Interviewer: What surface does the binder cover?

Designer: A mostly helical face of an Ecm29 N-terminal domain-containing protein from flowering plants, where hydrophobic side chains lie among polar and charged ones. All structures and binding outcomes here are computed predictions, not measurements.

Interviewer: The target sequence is: MADSSSSSAASTAVASSDSEREELLDRMLTRLALCDDSKLQPLLSKLLPLTISSLSSQSPAVRNKVLEILSHVNKRVKHQLEIGLPLLELWKLYSEANAAPMVRNFCIVYIEMAFERVHGKEKEDLVPLLVVNISKLPHQHQEIILRIATKA

The starting binder, with three helices, is: MTQEERKEIFREAAIEIMASLYRQLGYSDDEARREARKLARIFDPELNVEITDEEARAILKYLKEMRAQ

This is the structural model for those sequences.
């Protein structure tokens, strides 16, 4: 019998099934489609980490939904350069000990995009976060971080 | 369609999504795909999920839409 001694376990159980994950992503896609530009940044702060983390799912339906959502996100932000992306939330997801390679790949590319939308002084404050353990990362990710750091 | 072909369709869609971000960063189409393919090599050995014909066709639809952008 599942116990409730850990509230985080209860939250995980609510979103643990593949069909529940697919339904959650469907709701997020609908919210994205209906969201006006003034509300987009707060929505993306929740939607992007959730969507990218779902790439680790073994369910093809979940991963297919992820691709659909990310395609819409990319189109939606293409001409909205003032819309910030959730850099710190994405870095938290990237840094999880068991993050899948695909999850990390999408995180780091959206992080590079997020840096182009951040104010110049904020870039300088955030770069140390990325470089502190750079030598432990895949060579391809090191290249991206160095590229971000040289532009800061 | 073989399972290897279905996996390649998913891989190509992931590449196109990453490439679309690189194009927004100012890369040409060829450069953006090249960068995205470098990243895809990290997950190639671990791409081990089964994909049905119906799911592969859905992914092809998004791939076609992304390439038309």
């Amino acid at each position: 019998m599942a116990d409730s001694s850990s509230s985080s376990a209860a939250s995980t159980a609510v979103a643990s099934s593949d069909s529940e994950r697919e339904e959650l992503l469907d709701r997020m896609l609908t919210r994205l489609a209906l969201c006006d530009d003034s509300k987009l940044q707060p929505l993306l702060s929740k939607l992007l980490p959730l969507t990218i983390s779902s790439l680790s799912s073994q369910s093809p339906a979940v991963r297919n939904k992820v691709l659909e959502i990310l395609s819409h996100v990319n189109k939606r932000v293409k001409h909205q350069l003032e819309i910030g992306l959730p850099l710190l939330e994405l870095w938290k997801l990237y840094s999880e000990a068991n993050a899948a390679p695909m999850v990390r790949n999408f995180c780091i590319v959206y992080i590079e995009m997020a840096f182009e939308r951040v104010h110049g002084k904020e870039k300088e404050d955030l770069v140390p976060l990325l470089v502190v353990n750079i030598s432990k990362l895949p060579h391809q990710h090191q290249e991206i971080i160095l590229r971000i750091a040289t532009k800061a | 369609m073989t399972q290897e072909e279905r996996k390649e369709i998913f891989r190509e869609a992931a590449i196109e999504i990453m490439a679309s971000l690189y194009r927004q960063l100012g890369y040409s189409d060829d450069e953006a795909r090249r960068e995205a393919r470098k990243l895809a090599r990290i997950f190639d050995p671990e791409l081990n999920v089964e994909i049905t014909d119906e799911e592969a066709r859905a992914i092809l639809k998004y791939l076609k839409e992304m390439r038309a952008q």

Round one makes the replacement L21→Y in the binder's first helix. What happens?

Designer: L21 rests against the target's N74, V109, Y110 and M113. The replacement is predicted to diminish binding, so the starting design remains the incumbent, our best so far. Tyrosine hydrogen-bonds to the N74 backbone but loses V109, suggesting that its ring fits this hydrophobic patch poorly.

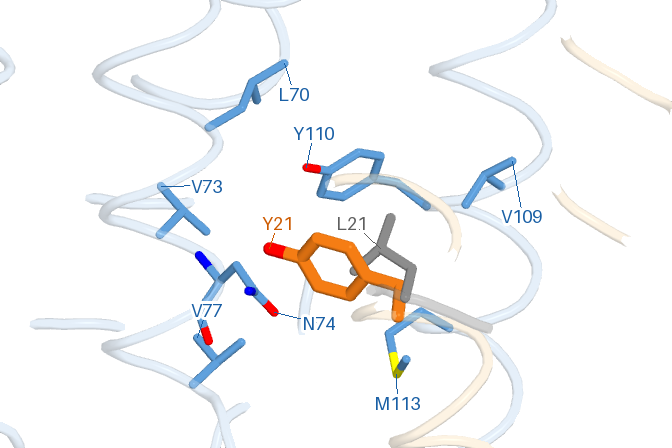
L21→Y near target V109, Y110 and M113, with the old side chain gray, the new one orange and target residues blue. Only one of the repeated predictions is pictured each time, with dashes for its possible hydrogen bonds; the text goes by what most predictions agree on, which may be fewer bonds.

Interviewer: What about I17→G with Q24→I, in the same helix?

Designer: I17 touches target L67, L70 and F106 and makes a backbone hydrogen bond with N74. Q24 bonds to the N74 backbone and meets K78 and M113. Together the replacements are predicted to boost binding, and both are kept. Glycine only grazes the target, while I24 lies against N74, K78 and M113. Isoleucine may suit the methionine and the lysine's hydrocarbon stem, but neither replacement can be credited alone.

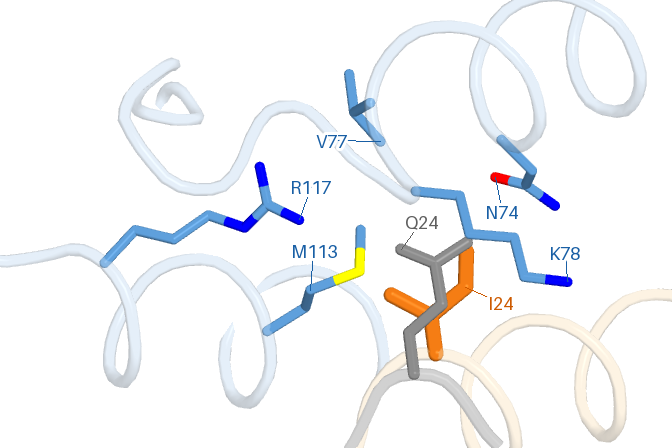
Q24→I beside target N74, K78 and M113.

Interviewer: And I51→Y, in the loop before the third helix?

Designer: I51 just brushes target R63. Tyrosine is predicted to be damaging and is dropped. It reaches target P60, but binder V49 and E50 lose R63, and T52 loses P60. The ring may displace the loop.

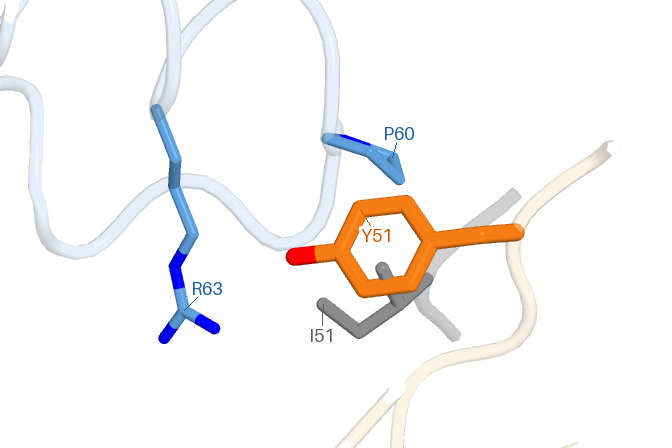
I51→Y with target P60 and R63.

Interviewer: How does V49→L with E55→K fare?

Designer: Loop residue V49 contacts target R63, while E55, in the third helix, touches P60 and forms a salt bridge with R63. The pair is predicted to diminish binding sharply, so the incumbent stands. Neither new residue holds a steady contact. A positive charge near the arginine could be responsible, though the leucine may contribute.

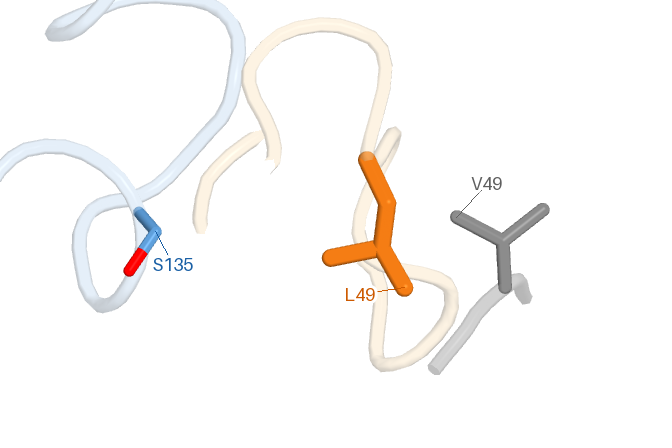
V49→L in an overlay, with target S135.

Interviewer: The next round tries L21→V.

Designer: In the incumbent, L21 sits on target V109, Y110 and M113. Valine is predicted to be advantageous and carries forward. It keeps all three partners, so the contacts alone don't explain the gain. Given the tyrosine result, a compact side chain may simply seat more easily.

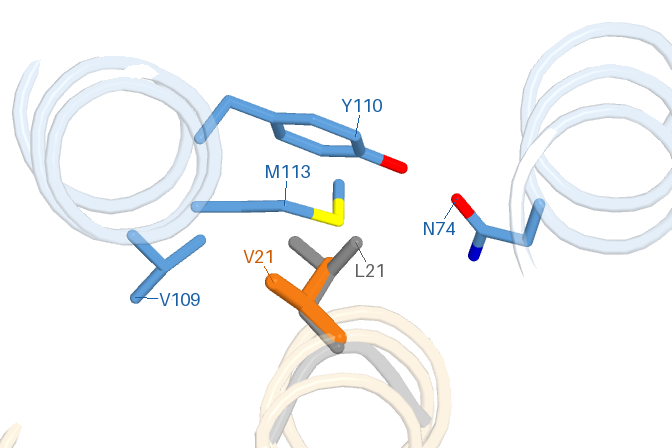
L21→V against target V109, Y110 and M113.

Interviewer: What does I42→L do in the second helix?

Designer: I42 lies against target P138, Q140 and H141. Leucine is predicted to be tolerated, with no real gain, so isoleucine stays. The partners are unchanged, suggesting that either branching pattern fits.

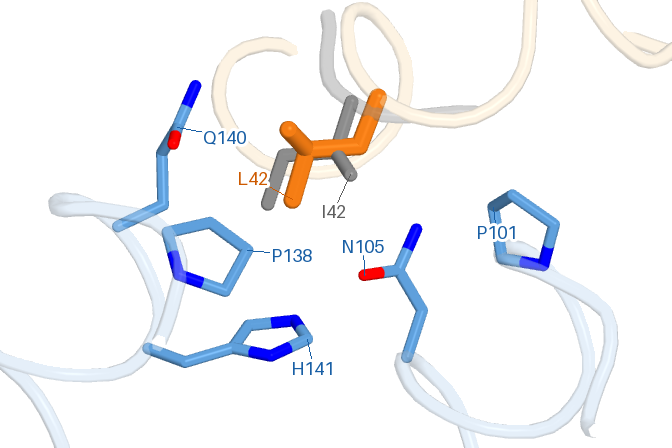
I42→L near target P138, Q140 and H141.

Interviewer: And V21→A combined with I24→H?

Designer: V21 covers target V109, Y110 and M113, and I24 meets N74, K78 and M113. This combination is predicted to be very damaging and is discarded. Histidine keeps those partners and adds a hydrogen bond to the N74 backbone, but alanine retains only Y110. Alanine may be too small for the patch, although the histidine's share is unknown.

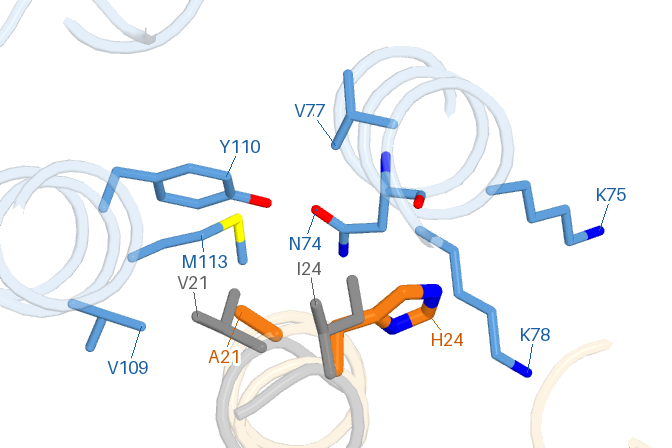
V21→A and I24→H among target N74, K78, V109, Y110 and M113.

Interviewer: What comes of Y62→L in the third helix?

Designer: Y62 leans on target L67. Leucine is predicted to boost binding, giving a new incumbent. It touches both L67 and E68, while binder V49 and I51 gain P60, and I59 gains N64. The smaller side chain may let this region settle differently. Binder E55 loses its salt bridge to R63, so that bridge appears dispensable.

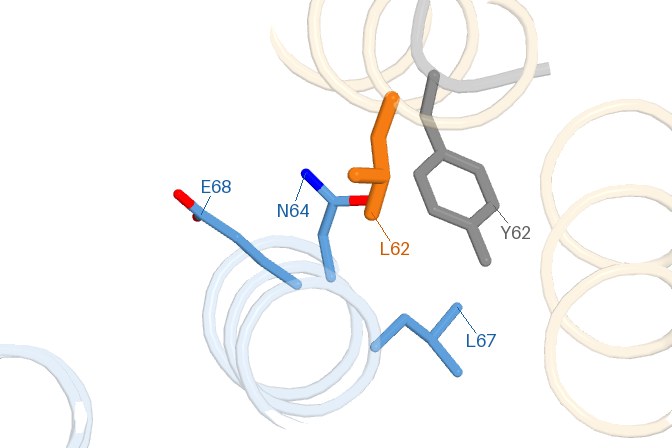
Y62→L beside target N64, L67 and E68.

Interviewer: Take L39→Y with I42→N, both in the second helix.

Designer: L39 contacts target N105 and I144, with a backbone hydrogen bond to N105. I42 touches N105, P138, Q140 and H141. The pair is predicted to diminish binding severely and is left behind. No reliable bound arrangement emerges, so new contacts can't be described. Crowding at 39, polarity at 42, or both could be the cause.

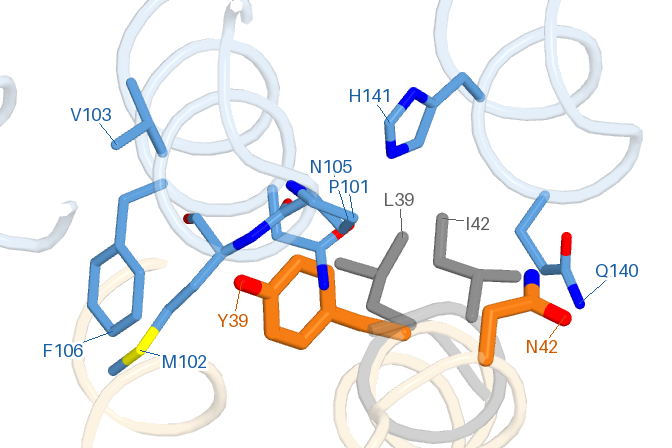
L39→Y and I42→N in an overlay near target N105, Q140 and H141.

Interviewer: What about A13→P in the first helix?

Designer: A13 makes only glancing contact with target L67. Proline is predicted to be highly damaging, and alanine stays. The binder's placement becomes uncertain. Proline lacks the backbone NH needed for helical hydrogen bonding, so it probably distorts this helix.

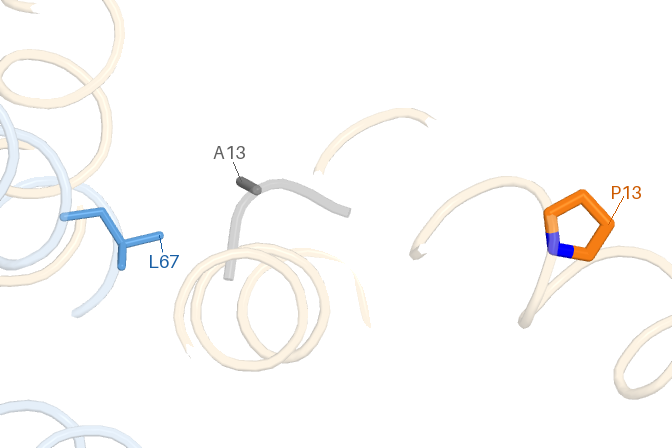
A13→P in an overlay with target L67.

Interviewer: And Y22→W, further along that helix?

Designer: Y22 rests on target V109. Tryptophan is predicted to diminish binding greatly, leaving the incumbent in place. The complex has no dependable geometry to inspect, but the double ring may be too large for the space.

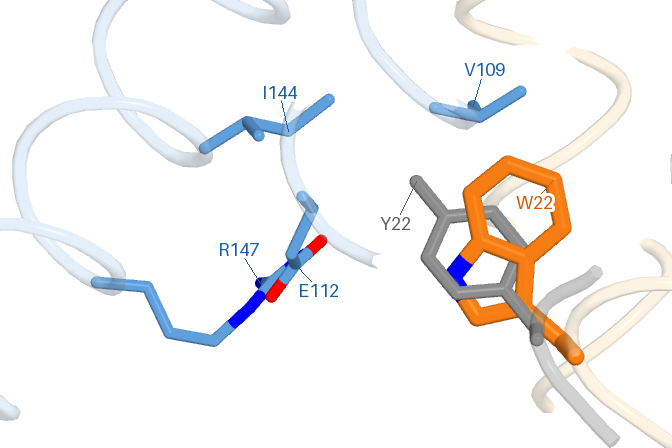
Y22→W in an overlay near target V109, E112, I144 and R147.

Interviewer: How does the round with A14→V and I59→A go?

Designer: A14, in the first helix, touches target F106, and I59, in the third, touches N64. The two replacements are predicted to be advantageous and join the incumbent. V14 stays on F106, A59 scarcely reaches N64, and binder F10 trades M102 for P60 and N64. Valine may cover the aromatic ring better, or alanine may make room for F10. Their effects aren't separated.

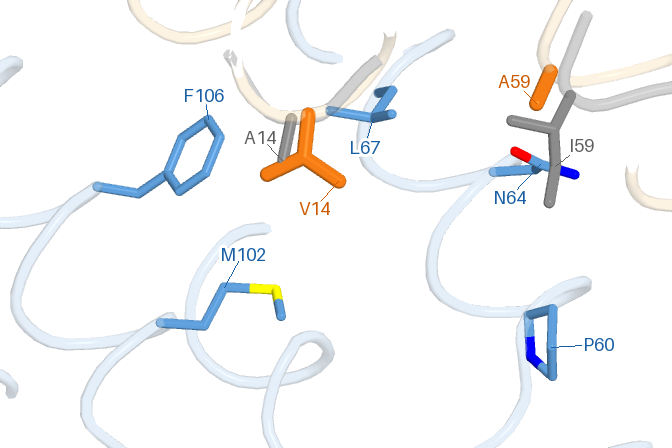
A14→V and I59→A near target P60, N64 and F106.

Interviewer: What happens with Y22→F plus L62→F?

Designer: Y22 contacts target V109, and L62 now meets N64 and E68. The pair is predicted to diminish binding, so neither is adopted. F22 keeps V109, but F62 shifts to L67, and binder F10 loses P60 and N64. This fits the earlier preference for leucine over a ring at 62, though the missing hydroxyl at 22 may matter too.

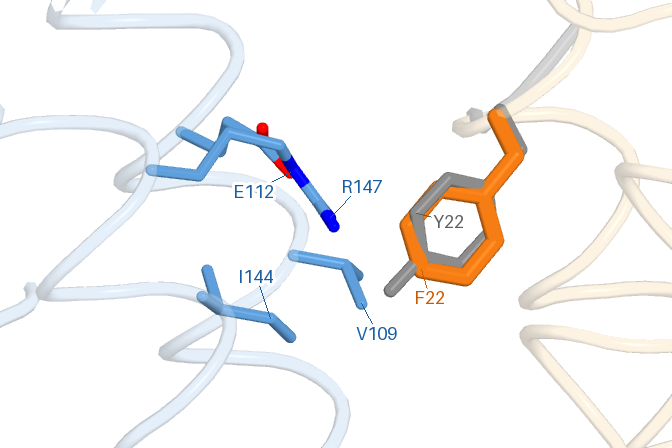
Y22→F near target V109, E112, I144 and R147.

Interviewer: And A13→W together with F43→I?

Designer: A13 hardly touches target L67, while F43, in the second helix, covers P101, M102 and N105. A strongly damaging effect is predicted, and the incumbent holds. Tryptophan reaches R63, N64 and L67, but I43 loses N105, and binder F10 again gives up P60 and N64. The tryptophan may crowd F10, or isoleucine may cover too little surface.

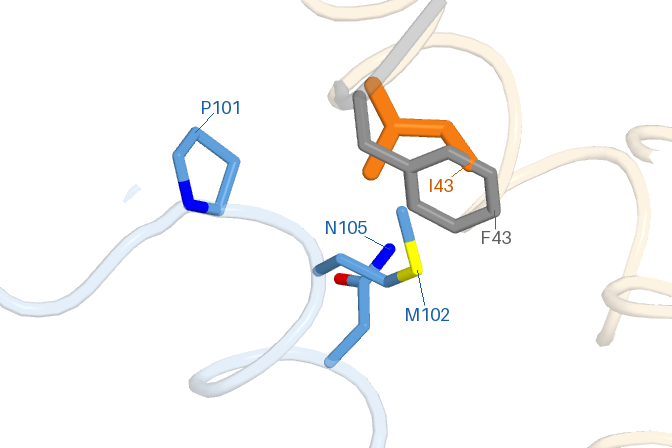
F43→I beside target P101, M102 and N105.

Interviewer: What does K38→N do in the second helix?

Designer: K38 forms a salt bridge with target E143 and a backbone hydrogen bond with Q140. Asparagine is predicted to be tolerated, without improvement, so lysine remains. The hydrogen bond survives, but the bridge disappears, as does the one between binder E35 and target R147. These charge pairs seem to add little, perhaps because water competes for them.

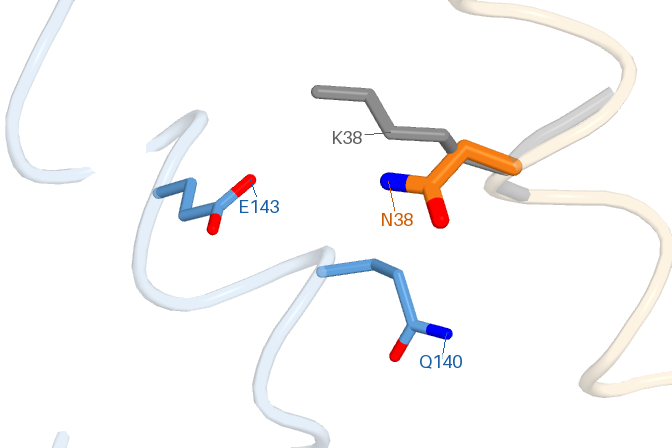
K38→N with target Q140 and E143.

Interviewer: And A40→V, in the same helix?

Designer: A40 only skims target N105. Valine is predicted to leave binding about unchanged and isn't retained. It has no stable target contact. Binder V14 and M18 gain hydrophobic contacts while several polar links vanish, changes that may offset each other.

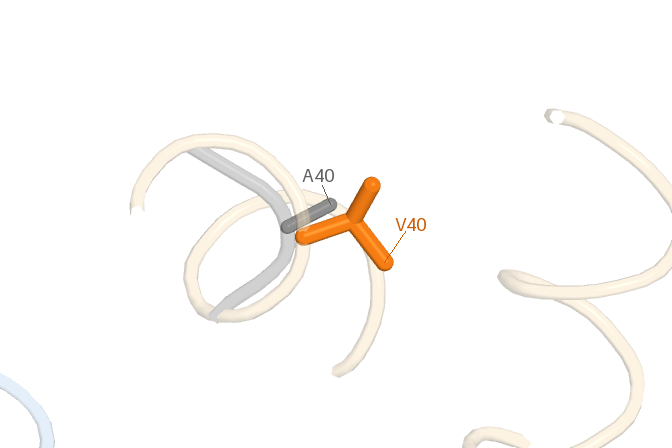
A40→V, with no target residue close enough to draw.

Interviewer: Which design comes out best overall?

Designer: The one carrying A14→V, I17→G, L21→V, Q24→I, I59→A and Y62→L. It is predicted to bind far better than the starting design, and its interface is modelled with confidence.

Its sequence is: MTQEERKEIFREAVIEGMASVYRILGYSDDEARREARKLARIFDPELNVEITDEEARAALKLLKEMRAQ

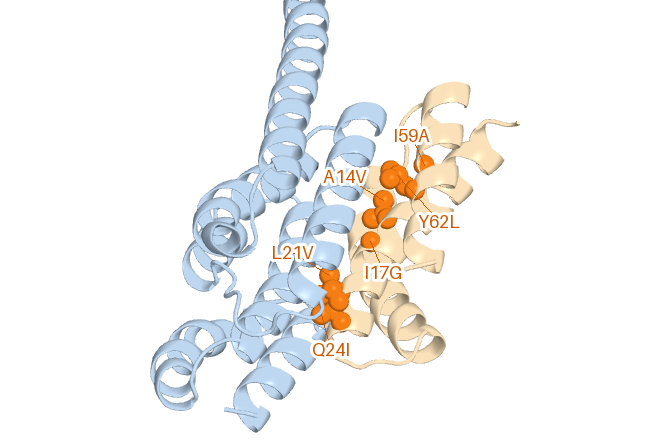
The whole final complex, with the target pale blue, the binder pale orange and side chains that differ from the start as orange spheres.

Interviewer: So what does this target want from a binder?

Designer: The predictions favor an unbroken first helix with modestly sized hydrophobic side chains along the target's F106, V109, Y110 and M113. The clearest preference is valine at binder position 21. Binder V14, M18, Y22, I24 and L25 extend that strip, and F10 meets target P60, R63 and N64, though V14 and I24 are supported only as members of pairs.

In the second helix, the favored design keeps L39 against target N105 and I144, and F43 over P101 and M102. Position 42 accepts isoleucine or leucine near target H141. In the third helix, leucine at 62 is favored over tyrosine near target N64 and E68.

The predictions argue against proline at binder position 13, tyrosine at 21 or 51, and tryptophan at 22. Paired replacements also suggest caution with alanine at 21, tryptophan at 13, tyrosine at 39, asparagine at 42 and lysine at 55. Overall, well-fitted hydrophobic side chains appear to matter more for predicted binding than extra bulk or individual salt bridges.